Designing a minibinder against an Alkalibacillus HPr domain-containing protein

A surface that mixes oily side chains with hydroxyls, charges and exposed backbone poses a chemical problem: a binder must cover the nonpolar parts without stranding the polar ones away from water. The target here, an HPr domain-containing protein from Alkalibacillus, presented such a surface to an 86-residue minibinder. All structures and changes in binding came from computation, and none was measured.

Target sequence: MKEIYTETIQLENQLTMYEILSLHEYSQTVDGDFYFITEHGVVAPRNLPKLVSTFLTLDETSELKVVIEGYDVNQIFTDIKECIKEEEAEKVALV

Starting binder: GNGMSKEEIIDEIERLADDAYDEIEKIADKNPDGEKVKEILELMKEFKDEIKKIKENLPKYSKKQLKNFKKNFKELVDWLIEEAKQ

Structure prediction before any mutation:
């Protein structure tokens, strides 16, 4: 049975382009759905232009609300948090 | 990073999008059957629309937010240009 799960992520820094692209890419392969409620409105991660315009204009202390639907919502939430970890910034330097 | 106005910053962001679109169009001319480059051009049109929405609502945004957008958007368009060559 699919569950619906809502959680809040407190941003510590502005999101990097790498983190935004990681969220977009993850959304294309995950067995489930998720979207974000932000100060700029609701955005689905599969809509890359809106995801970019929304996330790149958030304040670094923004509270990000995520709504998740799927069979393993706790795992999906964990994966979303992994996409936005600060340590992912090191991989941007390899490009 | 000097004393640029919000209008000057958003105009530079628009220029980044326009210049990237033009460069990707040249790549597409050399690969007219490429589905990937066509998808990238459509994506760039949508980015231009998003930038226009920001410009139409410019008072809503701070200079710090726009400078962050410009920096990261430049990285994105540079990456899209390289993807278009594949």
């Amino acid at each position: 049975m699919k569950e619906i799960y809502t959680e809040t992520i407190q941003l510590e820094n502005q999101l990097t382009m790498y983190e935004i692209l990681s969220l977009h890419e993850y959304s294309q392969t995950v067995d489930g759905d998720f979207y974000f409620i932000t100060e700029h409105g609701v955005v689905a991660p599969r809509n890359l232009p809106k995801l970019v315009s929304t996330f790149l204009t958030l304040d670094e202390t923004s509270e990000l609300k995520v709504v998740i639907e799927g069979y393993d919502v706790n795992q999906i939430f964990t994966d979303i948090k992994e996409c936005i970890k600060e340590e992912e910034a090191e991989k941007v330097a390899l490009v | 990073g000097n004393g640029m106005s919000k209008e000057e910053i958003i105009d530079e962001i628009e220029r980044l999008a326009d210049d990237a679109y033009d460069e990707i169009e040249k790549i597409a001319d050399k690969n007219p059957d490429g589905e990937k480059v066509k998808e990238i051009l459509e994506l760039m049109k949508e980015f231009k629309d998003e930038i226009k929405k920001i410009k139409e609502n410019l008072p809503k945004y701070s200079k710090k937010q726009l400078k962050n957008f410009k920096k990261n958007f430049k990285e994105l368009v540079d990456w899209l240009i390289e993807e278009a060559k594949q």

In the starting model, Leu43, Glu46, Phe47 and Glu50 of the binder's second helix gathered around target Pro49. Phe69, Asn72 and Leu76 of its third helix covered a patch including target Met17, Val52 and Leu56, while the binder residues between these groups reached toward the target's loops. Each mutant was compared with its parent, the best design up to that point. Residues below belong to the binder unless assigned to the target.

1. Glu50Phe with Phe73Met left the design a far weaker predicted binder. Glu50 had lain against target Pro49, Lys50 and Ser53 and hydrogen-bonded to that serine, while Phe73 had only grazed target Leu56. Phenylalanine could not supply the hydrogen bond, but the mutant could not be placed reliably on the target, and neither mutation could be blamed individually.

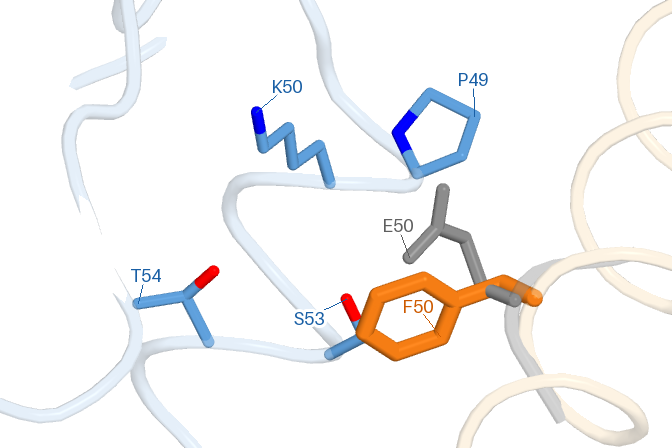
Glu50Phe is overlaid on the parent's pose, with the old side chain gray, the new one orange, and target Pro49, Lys50, Ser53 and Thr54 blue. Throughout, dashed lines are the polar contacts of just the one model drawn; the text counts only contacts that most of the models share.

2. For Gln65Lys, the computed verdict was destabilizing for binding. Glutamine had hydrogen-bonded to the backbone of target Thr57 and to target Asp59. Lysine formed a salt bridge with the aspartate but let go of the threonine, and Asn68 traded its bond to the backbone of target Leu56 for one to target Gln14. The new charge pair apparently did not repay these losses.

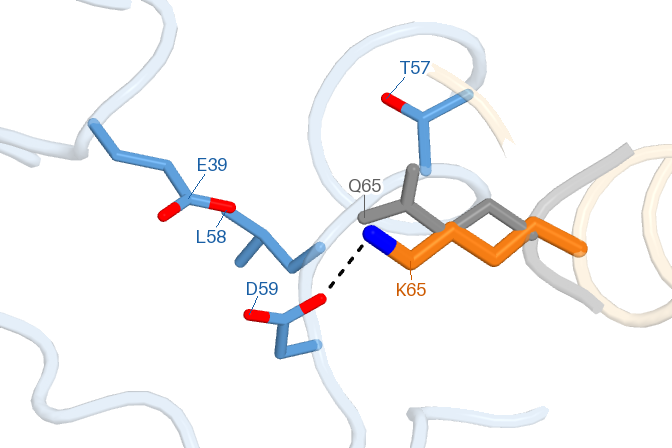
Gln65Lys is shown beside target Glu39, Thr57, Leu58 and Asp59.

3. The prediction was that Lys64Arg left binding about unchanged. Either side chain formed a salt bridge with target Glu60, suggesting that the positive charge mattered more than the group carrying it. Phe69 lost contact with target Ser53 at no evident cost, and the parent was kept.

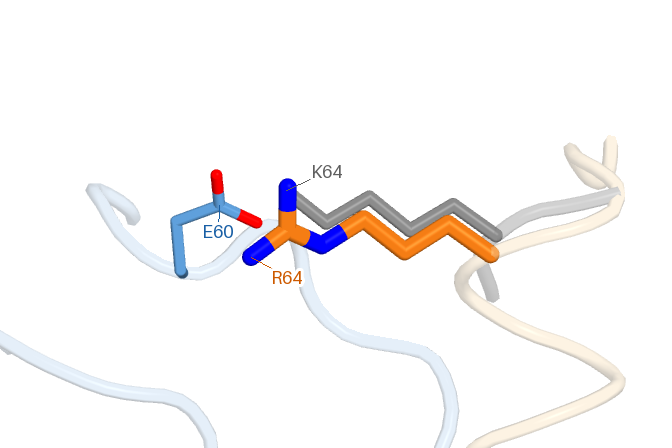
Lys64Arg is shown with target Glu60.

4. The modelled consequence of Ile54Leu with Gln65Lys was weakened binding. Position 54 stayed at the fringe of the interface. Lys65 paired with target Asp59 and still touched target Thr57, but the backbone hydrogen bonds from positions 65 and 68 disappeared again. The resemblance to the single mutant suggested that lysine was enough to explain the decline.

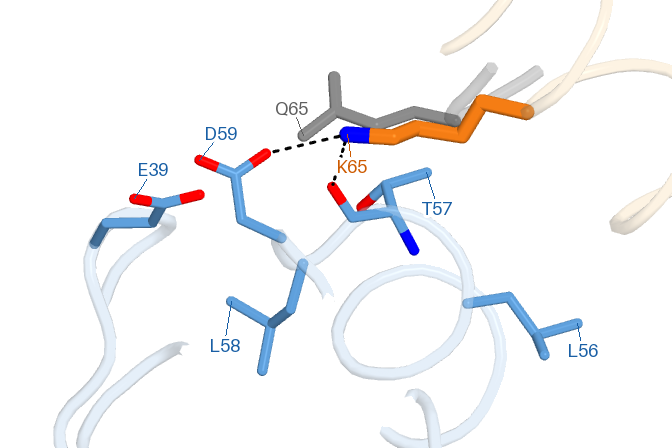
Gln65Lys appears among target Glu39, Leu56, Thr57, Leu58 and Asp59.

5. Lys60Arg with Tyr61Phe made for a weaker binder in the prediction. Lys60 had rested against target His40 and hydrogen-bonded to it, whereas arginine found no lasting partner. Phe61 kept the ring contacts with target His40 and Thr57. The lost lysine contact was a plausible cause, though its effect could not be separated from removal of the tyrosine hydroxyl.

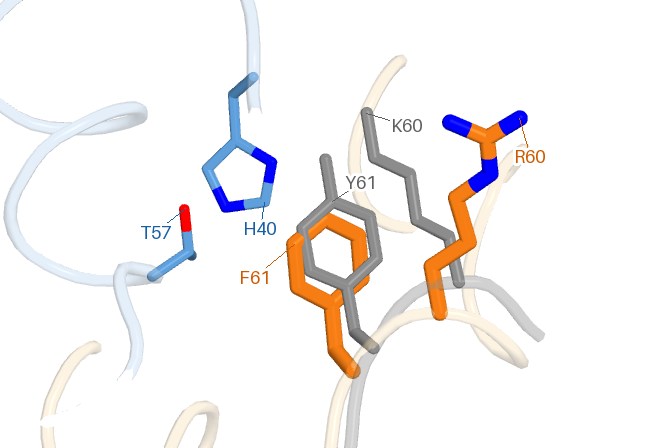
Lys60Arg and Tyr61Phe are shown near target His40 and Thr57.

6. Leu76Ile was computed to be destabilizing for binding. Both isomers touched target Met17 and Val52, and the only contact lost was a distant one between Lys60 and target His40, so the contacts explained little. Isoleucine branches closer to the backbone and may have suited this helical position less well.

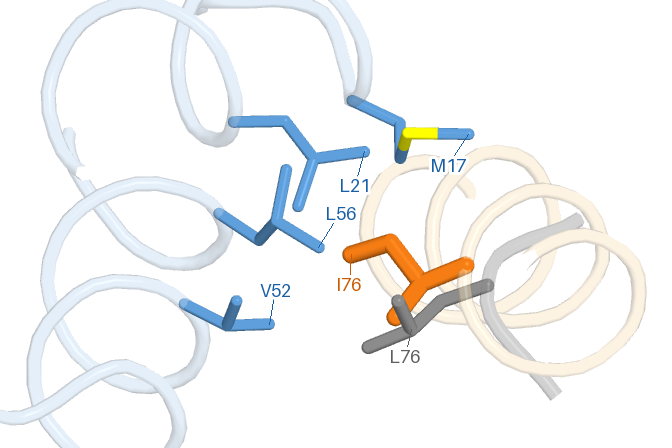
Leu76Ile is shown with target Met17, Leu21, Val52 and Leu56.

7. Lys38Gln was expected to leave binding much as it was. Neither residue at this position in the second helix made a persistent contact with the target, which probably explained why the charge was dispensable. The mutation was not carried forward.

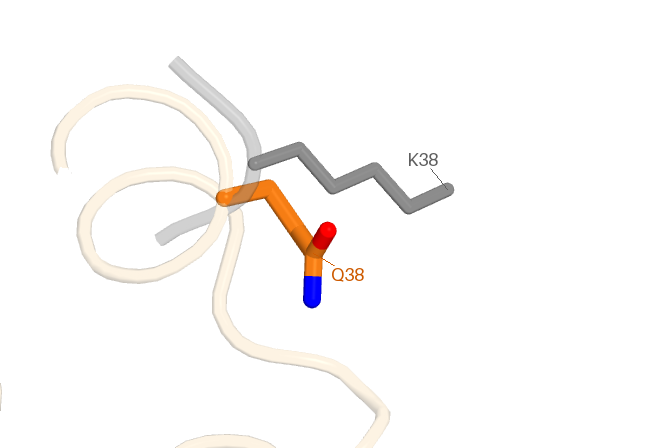
Lys38Gln is shown with no target residue close enough to draw.

8. Asn72Leu resulted in weakened predicted binding. Leucine preserved the packing against target Met17 and Leu56 but could not reproduce asparagine's hydrogen bond to the methionine's backbone. Asn68 also lost its backbone bond, and Lys60 its packing against target His40. Even among oily neighbours, an amide seemed useful where the target exposed a polar backbone group.

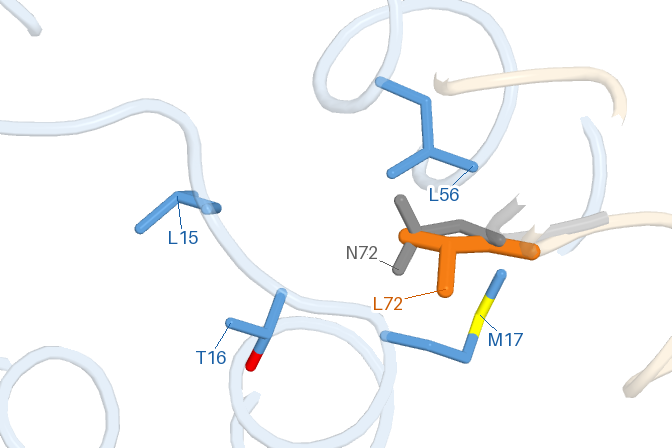
Asn72Leu appears beside target Leu15, Thr16, Met17 and Leu56.

9. Asn68Ser left the modelled binder weaker. Asparagine had leaned on target Gln14 while bonding to the backbone of target Leu56. The shorter serine made only a hydrogen bond to the glutamine, and Lys60 again lost its packing against target His40. Position 68 may have needed enough bulk to engage both of its partners.

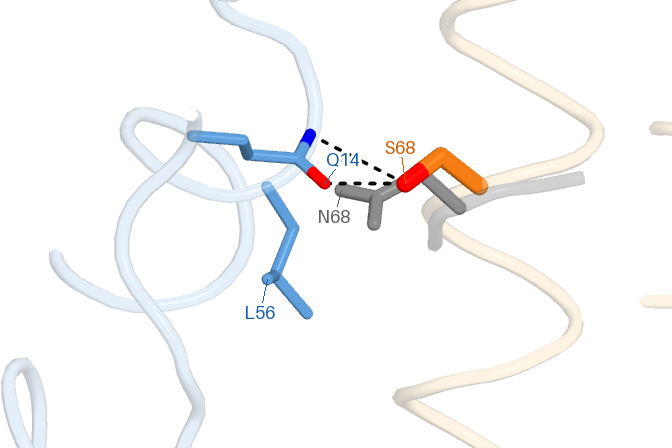
Asn68Ser is shown with target Gln14 and Leu56.

10. For Glu46Gly, the computed verdict was stabilizing for binding, and this mutant became the parent. Glutamate had packed against target Pro49, which glycine scarcely reached, while Asn68 gained a hydrogen bond to target Gln14. Glycine usually costs a helix some stability, but removing a charged group from beside a nonpolar ring may have outweighed that cost.

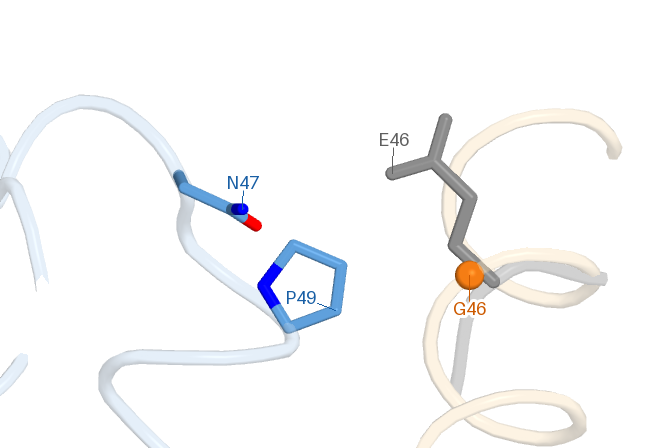
Glu46Gly is shown near target Asn47 and Pro49.

11. The prediction for Asp33Lys was essentially unchanged binding. This loop position had no regular partner on the target before or after, so even a charge reversal apparently went unfelt at the interface. The Gly46 parent was retained.

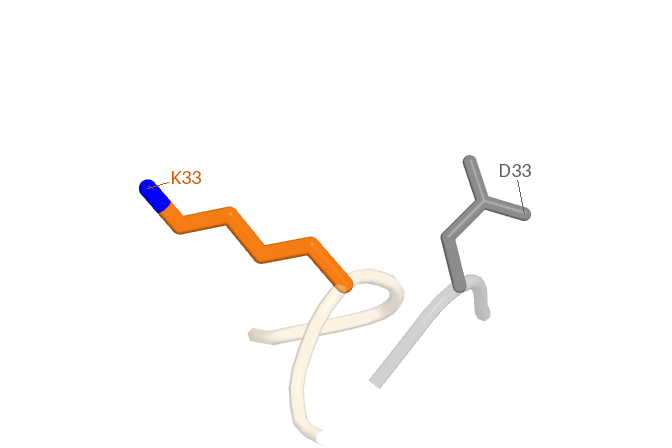
Asp33Lys is shown with no target residue in drawing range.

12. The modelled consequence of Lys55His with Gln65Lys was preserved binding, and neither was adopted. Position 55 stayed out of the interface. Lys65 gave up the backbone bond to target Thr57 but now formed salt bridges with target Glu39 as well as Asp59, while Asn68 and Phe69 lost some packing. The added acidic partner may have offset lysine's earlier penalty, although both the parent and the accompanying mutation differed this time.

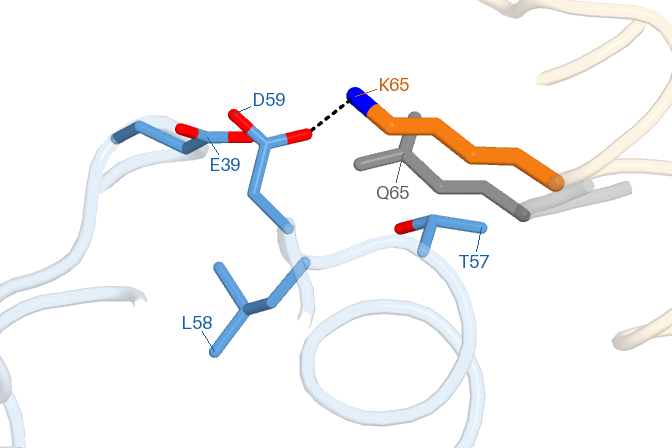
Gln65Lys is drawn with target Glu39, Thr57, Leu58 and Asp59.

13. Gln65Arg with Leu76Gln yielded a weaker predicted binder. Arginine formed a salt bridge with target Asp59 and moved the backbone bond from target Thr57 to Leu58, while Asn68 stopped packing against target Gln14. Gln76 still touched target Met17, but set a polar amide against an oily side chain. That mismatch was a possible cause, though neither mutation was tested alone.

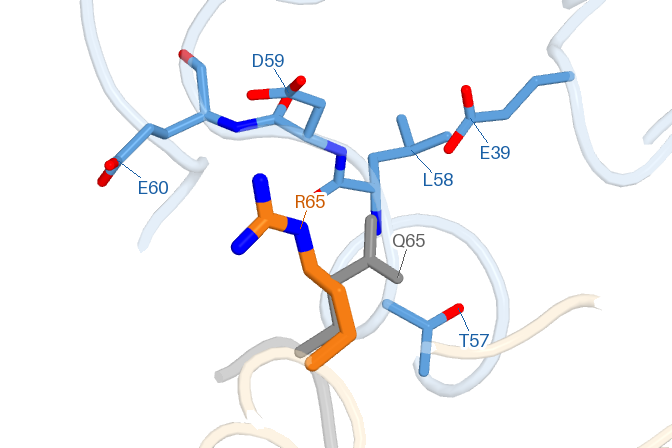
Gln65Arg appears among target Glu39, Thr57, Leu58, Asp59 and Glu60.

14. Gly46Ser with Leu76Phe came out as destabilizing for the modelled complex. Serine restored packing against target Pro49, phenylalanine reached target Leu21 in addition to Met17, and Gln65 gained a hydrogen bond to target Glu39. These added contacts did not explain the decline; either larger side chain might have fitted with some strain.

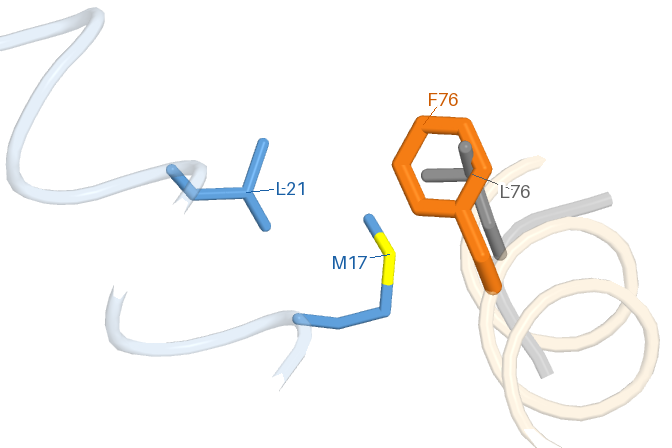
Leu76Phe is shown with target Met17 and Leu21.

15. Gln65Gly with Leu80Met was predicted to strengthen binding, and both joined Gly46 in the parent. Glycine surrendered glutamine's hydrogen bonds and merely brushed target Gln14, Leu56 and Thr57. Ser62 took up a bond to target Asp59, and Glu50 released target Ser53. Removing the side chain may have let the neighbouring loop settle differently. Position 80 made no sustained target contact, but an indirect contribution from methionine remained possible.

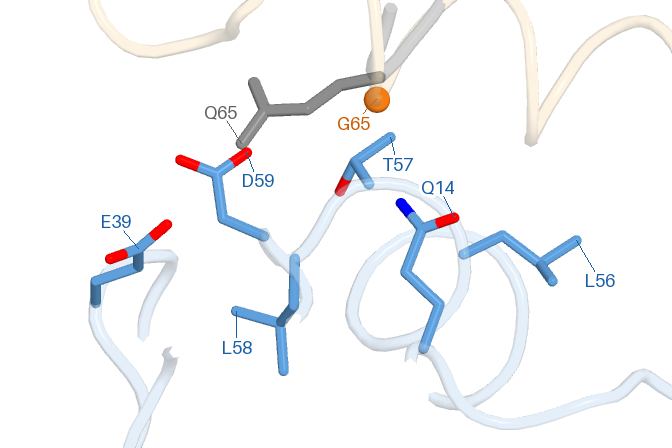
Gln65Gly is shown among target Gln14, Glu39, Leu56, Thr57, Leu58 and Asp59.

16. Phe47Tyr with Asn68Val resulted in preserved predicted binding, and the parent stayed. Tyrosine covered target Pro49 and Val52 as phenylalanine had. Valine lost the backbone bond to target Leu56 but packed against both that residue and target Gln14. Set beside the serine mutant, this suggested that packing could stand in for the hydrogen bond at position 68, unless tyrosine was masking a loss.

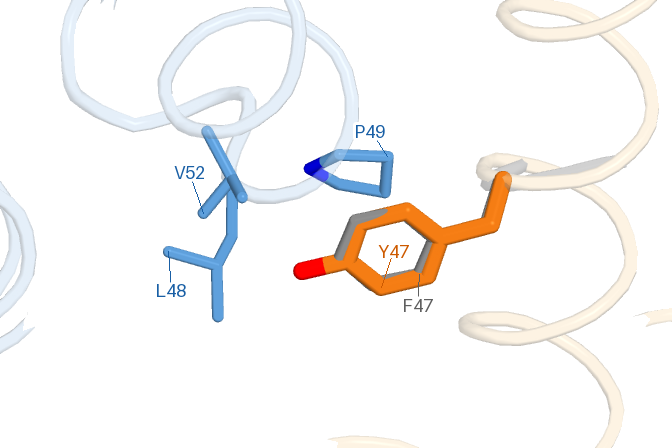
Phe47Tyr is shown beside target Leu48, Pro49 and Val52.

17. Phe69Leu left an about equally good binder in the model and was not taken forward. Leucine no longer reached target Ser53 but held on to target Leu56 and Thr57. A sizeable nonpolar side chain therefore seemed sufficient here, with or without an aromatic ring.

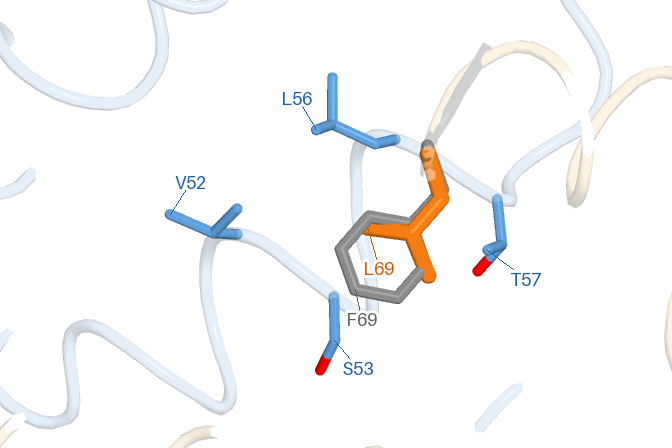
Phe69Leu appears with target Val52, Ser53, Leu56 and Thr57.

18. For Tyr61Gln with Phe69Val, the computed verdict was strongly destabilizing for binding. Gln61 left target His40, lying against target Leu56 and Thr57 and bonding to the latter's backbone, while Val69 retained only target Leu56. The binder shifted, gaining some contacts along its second helix but losing others, including the bond from Ser62 to target Asp59. Shrinking both aromatic residues together may have removed the support for the original pose.

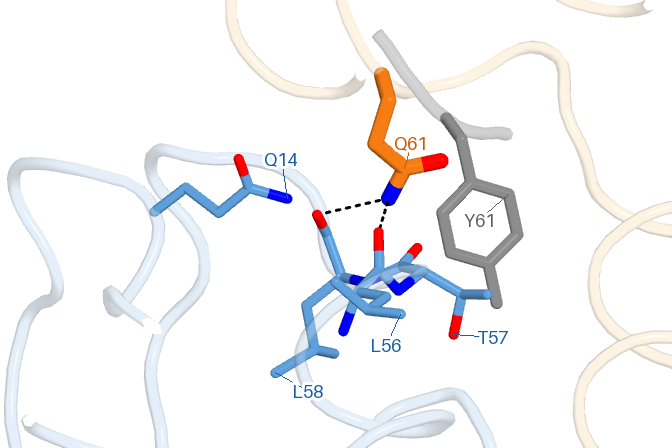
Tyr61Gln is shown near target Gln14, Leu56, Thr57 and Leu58, with the parent overlaid on the new pose.

19. Gly65Ser was expected to leave binding about the same, so glycine stayed. Serine added packing against target Thr57, while Ser62 lost its bond to target Asp59. The gain and loss may have cancelled, leaving either small residue acceptable.

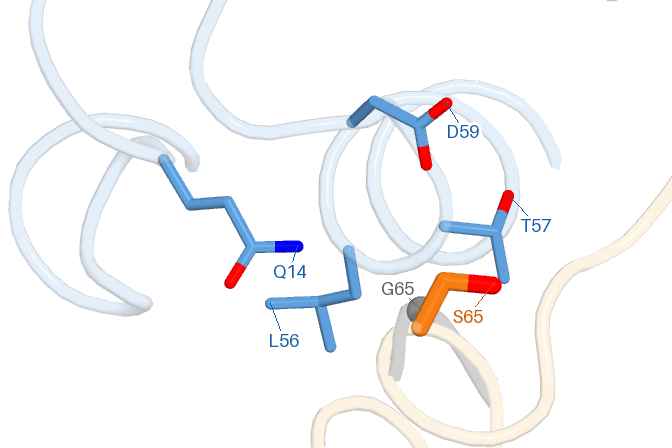
Gly65Ser is shown with target Gln14, Leu56, Thr57 and Asp59.

The best design was mutant 15, which carried Glu46Gly, Gln65Gly and Leu80Met. Its interface was modelled with confidence, and its predicted binding was far better than that of the starting design.

Final binder: GNGMSKEEIIDEIERLADDAYDEIEKIADKNPDGEKVKEILELMKGFKDEIKKIKENLPKYSKKGLKNFKKNFKELVDWMIEEAKQ

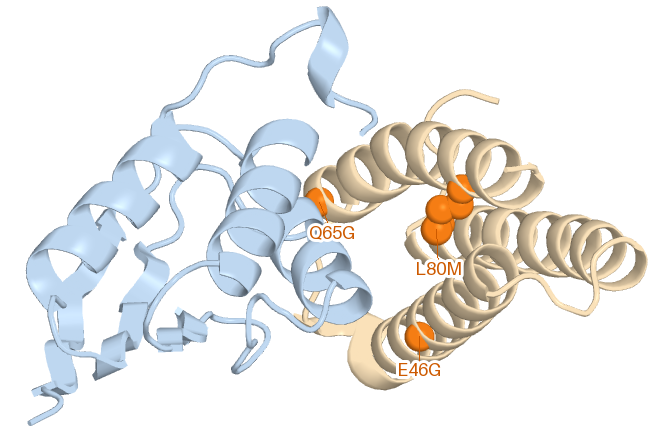
The whole final complex is shown with the target pale blue, the binder pale orange, and the side chains that differ from the start as orange spheres.

Taken together, the predictions favored a binder that kept the target's nonpolar patches covered. Leu43, Phe47 and Glu50 surrounded target Pro49, Phe69 lay over target Ser53, Leu56 and Thr57, Leu76 met target Met17, and Tyr61 spanned target His40 and Thr57. Position 47 accepted either aromatic residue tried, position 69 accepted phenylalanine or leucine, and every mutant that replaced Leu76 fared worse.

Among the polar positions, the predictions supported a positive charge at 64 facing target Glu60, with Ser62 near target Asp59 and a residue at 68 able to reach both target Gln14 and Leu56. Asparagine was preferred to leucine at 72, although its backbone bond was absent from the final model. Small residues did well at the remaining interface sites that changed: glycine at 46, and glycine or serine at 65 in the presence of Met80. Long cationic side chains at 65 brought no predicted gain despite their salt bridges. The changes most clearly disfavored were the pairs Glu50Phe with Phe73Met and Tyr61Gln with Phe69Val, both of which unsettled the modelled pose.